The target was a bacterial acyl-CoA dehydrogenase, from a family of flavin enzymes that oxidize acyl-CoA thioesters. The site was a mostly helical surface, with small and nonpolar residues flanked by charged ones.

Target sequence: MTTFNYSRPGIAPQALGIAAGALEAAVKYAKERVQFGKTLSSFQGMRWMLAEMALSVEAARGLVYRVACLIDDDPNSTDIPKFASMAKWIASDTAMKVTTDAVQIFGGYGYIREYPVERMMRDAKITQIYKGTNQVQRIIVANQLLK

Starting binder, a 63-residue minibinder: DDGLKLLEEKYYRDEDGNIIKMKELTRFKGKKRFLTEYFDAETNRIKKIVIKREDGKERILNF

Predicted starting complex, target first:
Amino acid sequence: MTTFNYSRPGIAPQALGIAAGALEAAVKYAKERVQFGKTLSSFQGMRWMLAEMALSVEAARGLVYRVACLIDDDPNSTDIPKFASMAKWIASDTAMKVTTDAVQIFGGYGYIREYPVERMMRDAKITQIYKGTNQVQRIIVANQLLK
Amino acid sequence: DDGLKLLEEKYYRDEDGNIIKMKELTRFKGKKRFLTEYFDAETNRIKKIVIKREDGKERILNF
Repeated sequence: MTTFNYSRPGIAPQALGIAAGALEAAVKYAKERVQFGKTLSSFQGMRWMLAEMALSVEAARGLVYRVACLIDDDPNSTDIPKFASMAKWIASDTAMKVTTDAVQIFGGYGYIREYPVERMMRDAKITQIYKGTNQVQRIIVANQLLK
Repeated sequence: DDGLKLLEEKYYRDEDGNIIKMKELTRFKGKKRFLTEYFDAETNRIKKIVIKREDGKERILNF
């Protein structure tokens, strides 16, 4: 059994989890909350927003998993820094977008009390900054792509 | 054959509906792997991914 601590992949899974959690909370709320005689999930704008959030989460998960599989296949692969930077970049941006959309969903319909989506949004922002900003990730990806 | 393929996924939740674990079957470079994400219930961060190969061997990535 091998344990590997890799800082860039570590931020990407953390950000992905935050995004997935915010999406699940927003979906649950939309199915339960009634406005204008219908659940929020019945309104086209809400359905499209939730679908876009889900798309972003799954795209980020794909890169996180690709990095995990690259590490498992060959932990010395020279491709790992590029894909780890891509994964951190997309997962942290996705977490920020999805948590922001979730806050809008809860706040826009008068339901924010101790639900943690605002904290999740602050945590998502930290993932964009921590272990190299997303501007640094762009530099890393470009250098690998264009060398 | 070149990219990651997600074949199955299943979510596991606690009594309050929070995601605690997610398990996926993947194929990457011709090899099947089960990846299990473990979530921190308080923060929703993924704290661990366990990769189990078809031969039963495991790799644990801690975050």

No experiment stands behind these structures or binding outcomes; all are predictions. Each round altered the running best, initially the starting binder, and its substitutions were carried forward only where stated.

## Round 1

R13M+R53H+F63V was evaluated for binding, and the prediction was strongly unfavorable. Binder Arg13 and Arg53 had formed salt bridges with target Glu24 and Asp72, while binder Phe63 had covered target Pro9, Gly10 and Pro13. The variant could not be placed reliably, perhaps because it gave up two charges and a broad ring together.

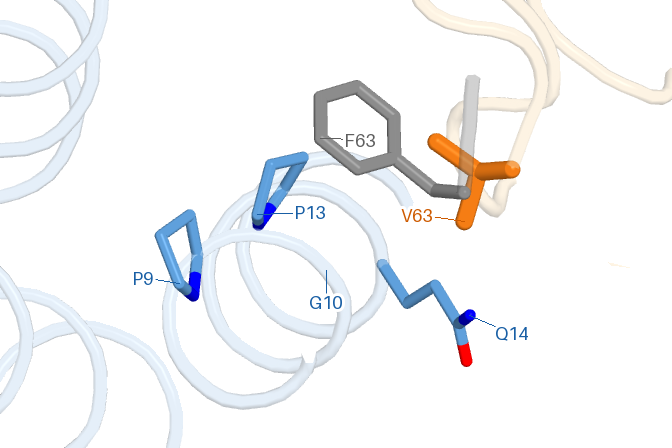
F63V laid onto the earlier pose near target Pro9 and Pro13, with the old side chain gray, the new one orange and target residues blue. Here and below, any dashes link polar atoms that lie close in one sampled model; the text goes by what most predictions agree on, which may be fewer bonds.

## Round 2

With E37D+I51Q+E58R introduced, predicted affinity fell sharply. Binder Glu37 had paired with target Arg61 and hydrogen-bonded to Tyr65, which a shorter aspartate might not reach. Glutamine also put a polar group where binder Ile51 had lain against target Ala68 and Asp72.

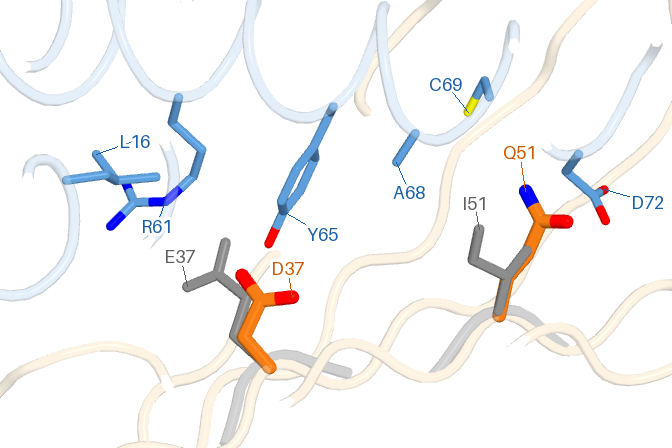
E37D+I51Q laid onto the earlier pose near target Arg61, Tyr65, Ala68 and Asp72.

## Round 3

Modelled binding strength for I19N+E58K+R59L seemed far lower than for the running best. Binder Ile19 had rested on target Glu24, and binder Arg59 had bridged to target Asp72, as leucine cannot. Binder Glu58 had only grazed the target's N-terminus, making it a less obvious cause.

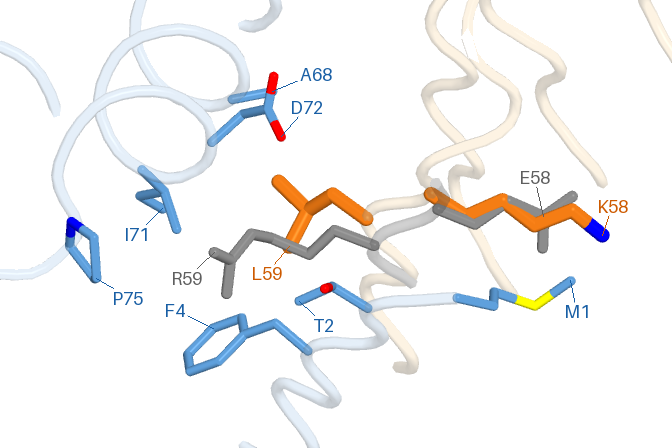
R59L+E58K near target Met1, Thr2 and Asp72.

## Round 4

E24M+I46F+N62S was predicted to be roughly binding-neutral. Methionine at binder position 24 removed a charge near target Glu58 and lay against Arg61 and Tyr65. Binder Phe46 kept target Pro13 but traded Leu16 and Gly17 for Gln14, and binder Ser62 made a backbone hydrogen bond with target Phe4. Gains and losses apparently cancelled.

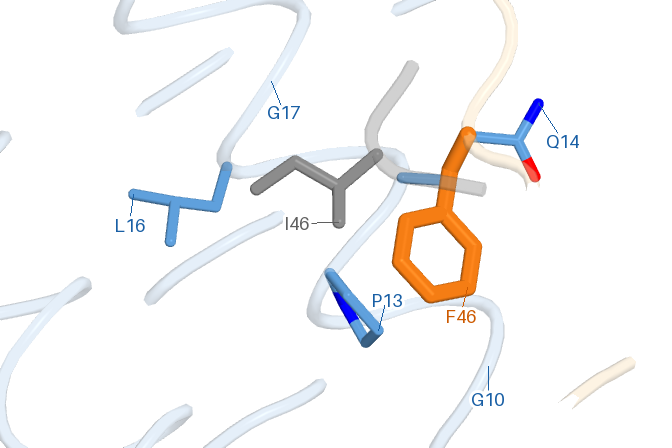
I46F beside target Pro13, Gln14, Leu16 and Gly17.

## Round 5

According to the prediction, R13Q+E37R+F63P made the binder much worse at holding the target. No dependable pose emerged. Reversing binder Glu37 would set a positive charge against its former partner, target Arg61, while the binder also lost the charge of Arg13 and the ring of Phe63.

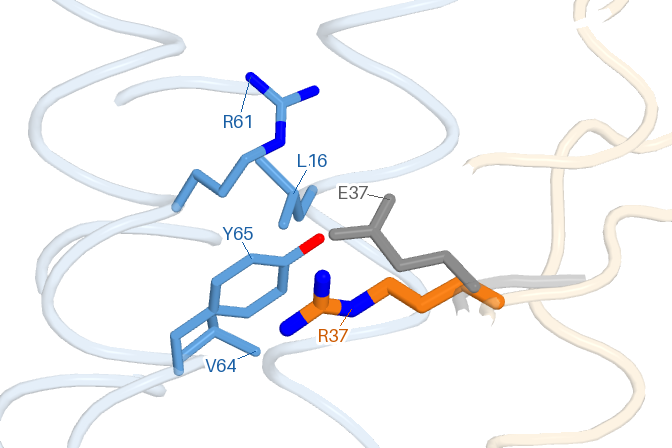
E37R laid onto the earlier pose near target Arg61 and Tyr65.

## Round 6

R59Y+I60Y+L61K: a far worse binder, as modelled. Tyrosine could not replace the salt bridge from binder Arg59 to target Asp72. Binder Ile60 had touched target Met1, and Leu61 had nestled against target Phe4 and Ala68, a nonpolar setting probably ill suited to lysine.

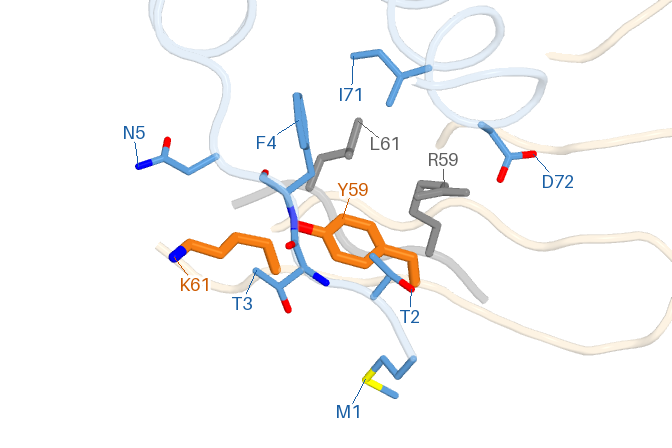
R59Y+L61K laid onto the earlier pose near target Phe4, Ile71 and Asp72.

## Round 7

The computed verdict on R13L+N44H+R53N was unfavorable. The binder again lost the arginines facing target Glu24 and Asp72. Binder Asn44 had lain against target Gly21 and Met120, but without a trustworthy pose, histidine's effect there remained unknown.

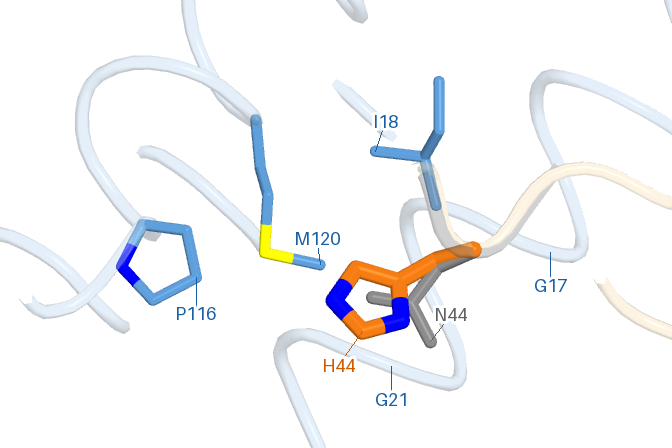
N44H laid onto the earlier pose near target Ile18, Gly21 and Met120.

## Round 8

With I19D+F28L+R53P introduced, expected affinity dropped steeply. Aspartate at binder position 19 would face a like charge in target Glu24, and leucine offered less surface than binder Phe28 had spread over target Cys69 and Leu70. Proline removed the salt bridge to target Asp72 and may have distorted the binder's strand.

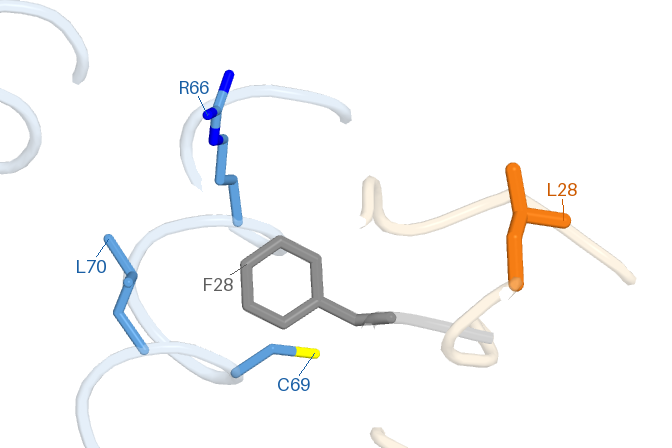
F28L laid onto the earlier pose near target Cys69 and Leu70.

## Round 9

Predicted binding for L4R+L35N+R45Q seemed far weaker than for the running best. Binder Leu4 and Leu35 had both covered target Tyr65 and Cys69, a patch likely to prefer nonpolar partners. Glutamine also removed the charge that binder Arg45 had offered target Asp123.

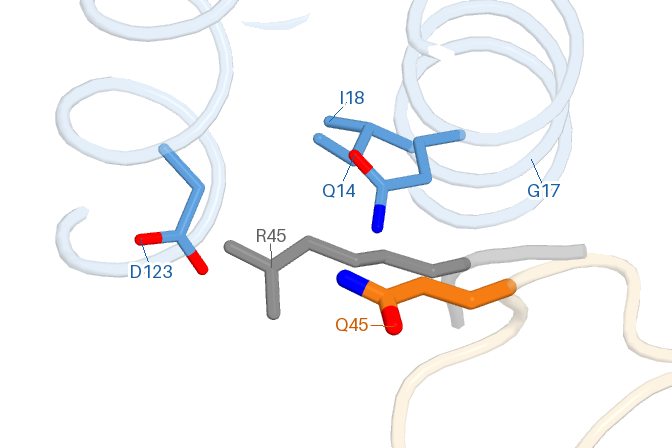
R45Q near target Gln14, Ile18 and Asp123.

## Round 10

R45Q+E58L+R59H was a large predicted loss for binding. Binder Arg45 and Arg59 had paired with target Asp123 and Asp72. Neither glutamine nor a mostly uncharged histidine would sustain those bridges, which may explain why the variant found no convincing placement.

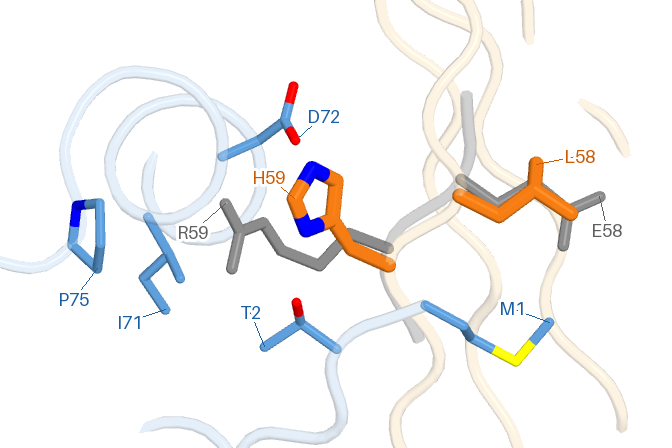
R59H+E58L laid onto the earlier pose near target Met1, Thr2 and Asp72.

## Round 11

In the model, Y11H+R33L+F63Y left the binder much less able to hold the target. Binder Tyr11 had made little contact, but Arg33 had bridged both target Asp72 and Asp73, making its loss a plausible cause. Tyrosine kept the ring at binder position 63, though its added hydroxyl could not be judged separately.

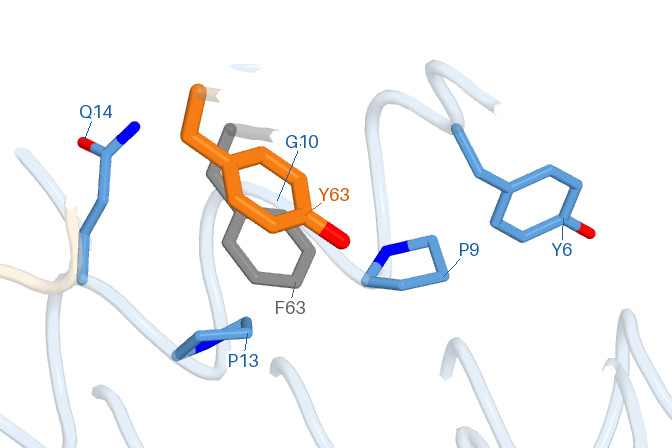
F63Y laid onto the earlier pose near target Pro9, Gly10 and Pro13.

## Round 12

D2S+R53Y+I60A: a worse binder, by prediction. Binder Asp2 had no lasting contact to lose. Tyrosine removed the charge of binder Arg53 beside target Asp72, and alanine shortened the side chain that had reached target Met1. Either could have mattered.

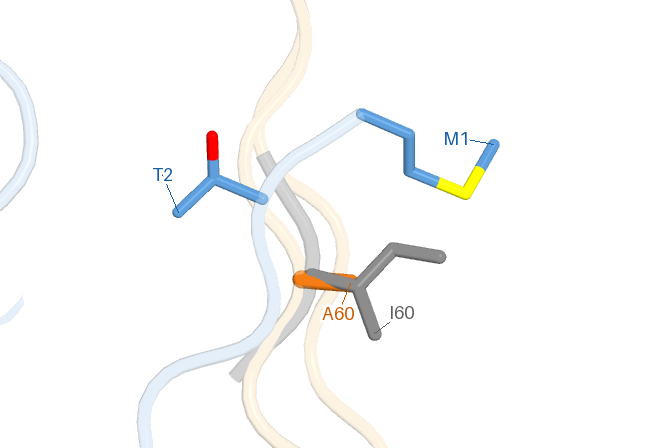
I60A laid onto the earlier pose near target Met1 and Thr2.

## Round 13

E24L+T43H+R53L was assessed, and the computed call was unfavorable. Binder Thr43 had been marginal, and removing the charge of binder Glu24 had been tolerated in round 4. Suspicion therefore fell on binder Arg53 and its bridge to target Asp72, although no variant changed it alone.

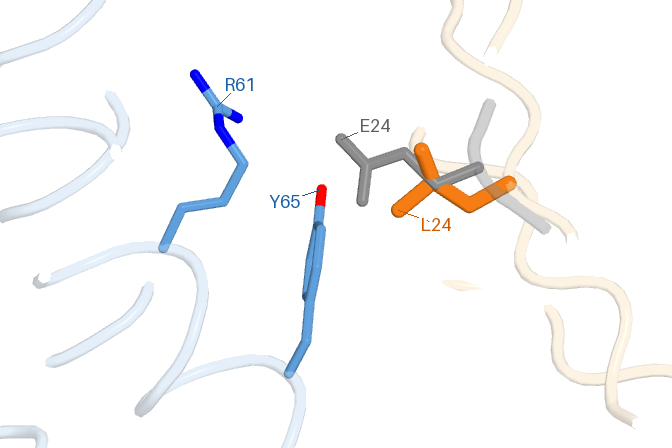
E24L near target Arg61 and Tyr65.

## Round 14

With F28W+K31R+I46Q introduced, modelled affinity fell a long way. Arginine preserved the charge that binder Lys31 had offered target Asp73, but tryptophan may have crowded target Cys69 and Leu70. Binder Ile46 had sat on target Pro13, Leu16 and Gly17, where glutamine probably fitted less well than a nonpolar residue.

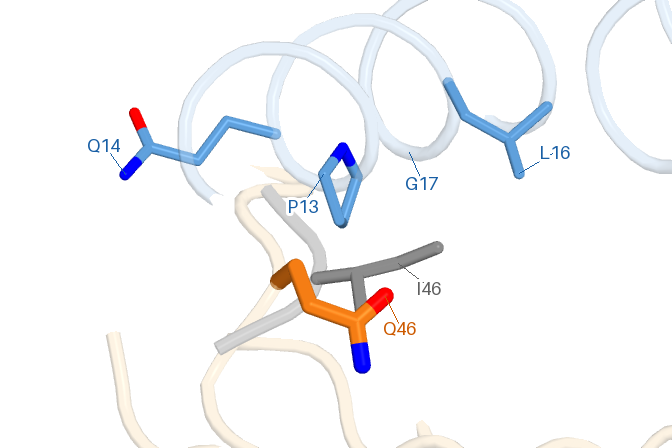
I46Q laid onto the earlier pose near target Pro13, Leu16 and Gly17.

## Round 15

Computed binding strength for L6W+D16Q+M22Y seemed far below that of the running best. Binder Leu6 and Met22 had leaned on target Tyr65 and Arg61, while binder Asp16 had only brushed target Lys28. Two bulky rings may not have fitted, though no reliable pose confirmed this.

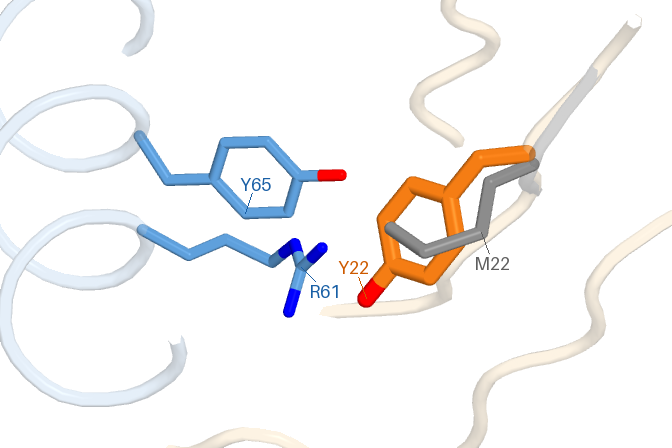
M22Y laid onto the earlier pose near target Arg61 and Tyr65.

## Round 16

L4M+L6M+F39N was a predicted gain for binding, and replaced the starting binder as the running best. Both binder leucines had touched target Tyr65, yet neither methionine kept a steady contact. Binder Asn39 only skimmed target Gly17, and the salt bridge from binder Arg13 to target Glu24 disappeared. The contacts did not explain the improvement.

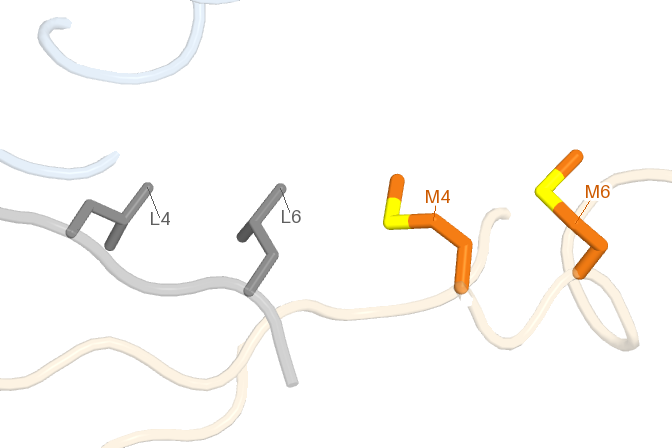
L4M+L6M, with the old binder laid onto the new pose and no target residue close enough to draw.

## Round 17

According to the prediction, M4L+E24T+R45K made the binder better at holding the target, and all three were carried forward. The restored binder Leu4 met target Tyr65, Arg66 and Cys69. Binder Thr24 stayed on target Tyr65 while shedding the charge near target Glu58, plausibly easing repulsion. Binder Lys45 still lay against target Gln14 and Ile18 but lacked arginine's salt bridge to Asp123. Elsewhere, binder Met6 reached target Tyr65 and binder Arg13 regained its bridge.

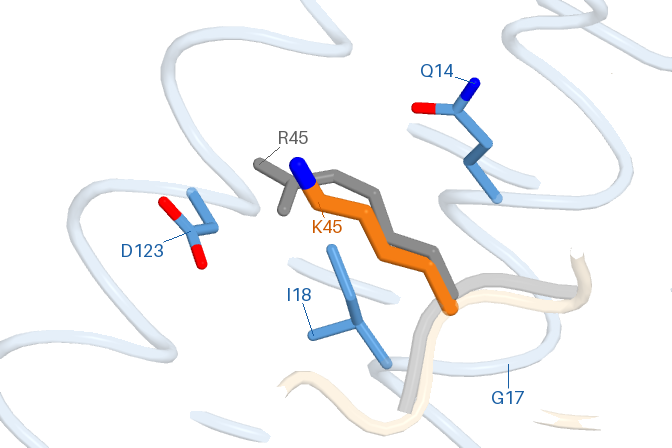
R45K beside target Gln14, Ile18 and Asp123.

## Round 18

L35F+N44Y+I60L: a better binder in the model, and the new running best. Binder Phe35 added target Ala68 to leucine's contacts with Tyr65 and Cys69. Binder Tyr44 left target Met120 and stretched across Gly21, Glu24, Ala25 and Lys28, where the small glycine and alanine presumably left room for a ring. Binder Leu60 lost the backbone hydrogen bonds to target Phe4 and Tyr6. The whole pose shifted, and no single substitution could take the credit.

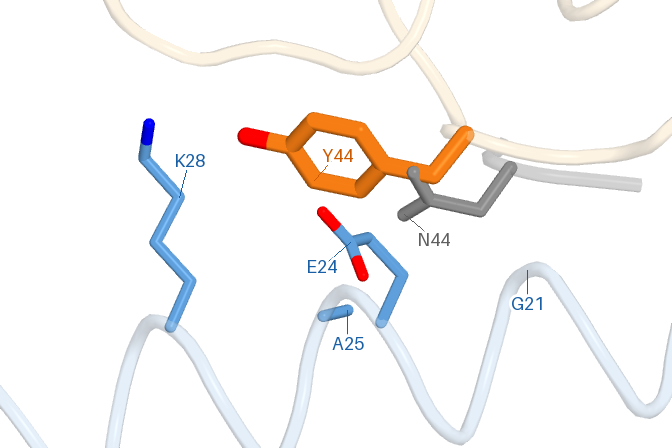
N44Y near target Gly21, Glu24, Ala25 and Lys28, with the old binder laid onto the new pose.

## Round 19

N18I+T26I+K47I was evaluated, and the predicted effect was about neutral, so it was not kept. Binder Ile18 lost asparagine's hydrogen bond to target Lys28. Binder positions 26 and 47 remained at the fringes, near target Cys69 and Pro9, where extra hydrophobicity apparently found little to cover.

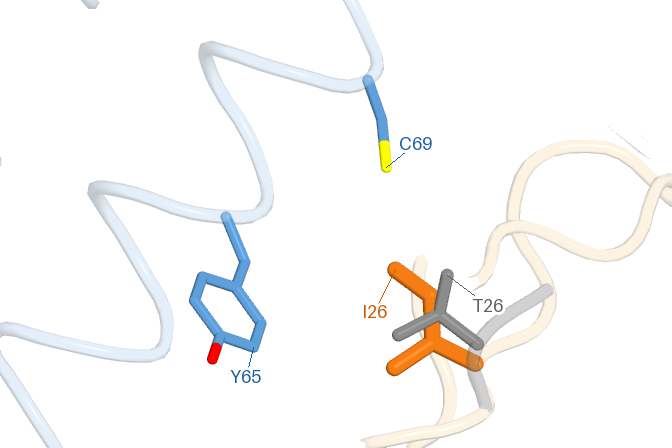
T26I near target Tyr65 and Cys69.

## The resulting design

The best design came from round 18 and carried L6M+E24T+L35F+F39N+N44Y+R45K+I60L. It was predicted to bind far better than the start, with a confidently modelled interface.

Final sequence: DDGLKMLEEKYYRDEDGNIIKMKTLTRFKGKKRFFTEYNDAETYKIKKIVIKREDGKERLLNF

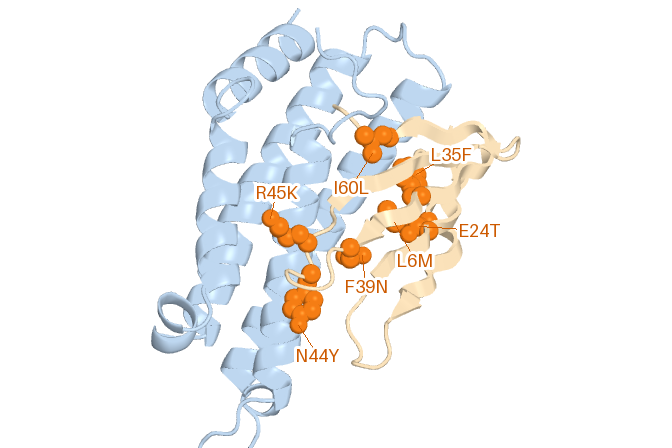
The final complex, with the target pale blue, the binder pale orange and side chains that differ from the start as orange spheres.

## What the target wants

The predictions favored nonpolar cover for target Tyr65, Ala68, Cys69 and Leu70, supplied by binder Leu4, Met6, Phe28, Phe35 and Ile51. They also favored nonpolar residues along the target helix from Ala12 to Ala20, met by binder Ile46, Ile49, Leu61 and Phe63, and a tyrosine at binder position 44 over target Gly21 and Ala25.

Around that core, they favored complementary charges. Binder Lys29, Arg33, Arg53 and Arg59 served target Asp72 and Asp73, binder Arg13 met target Glu24, and binder Lys45 bridged to target Asp123 in the final pose. Binder Glu37 paired with target Arg61, while a small uncharged residue suited binder position 24, near target Glu58.

The changes to avoid, as modelled, were stripping or reversing those salt-bridging charges, making binder positions 35, 46, 51 or 61 polar, replacing Phe28 or Phe63, and putting large rings at 6 and 22. Because substitutions always came in threes, each of these preferences remained an inference.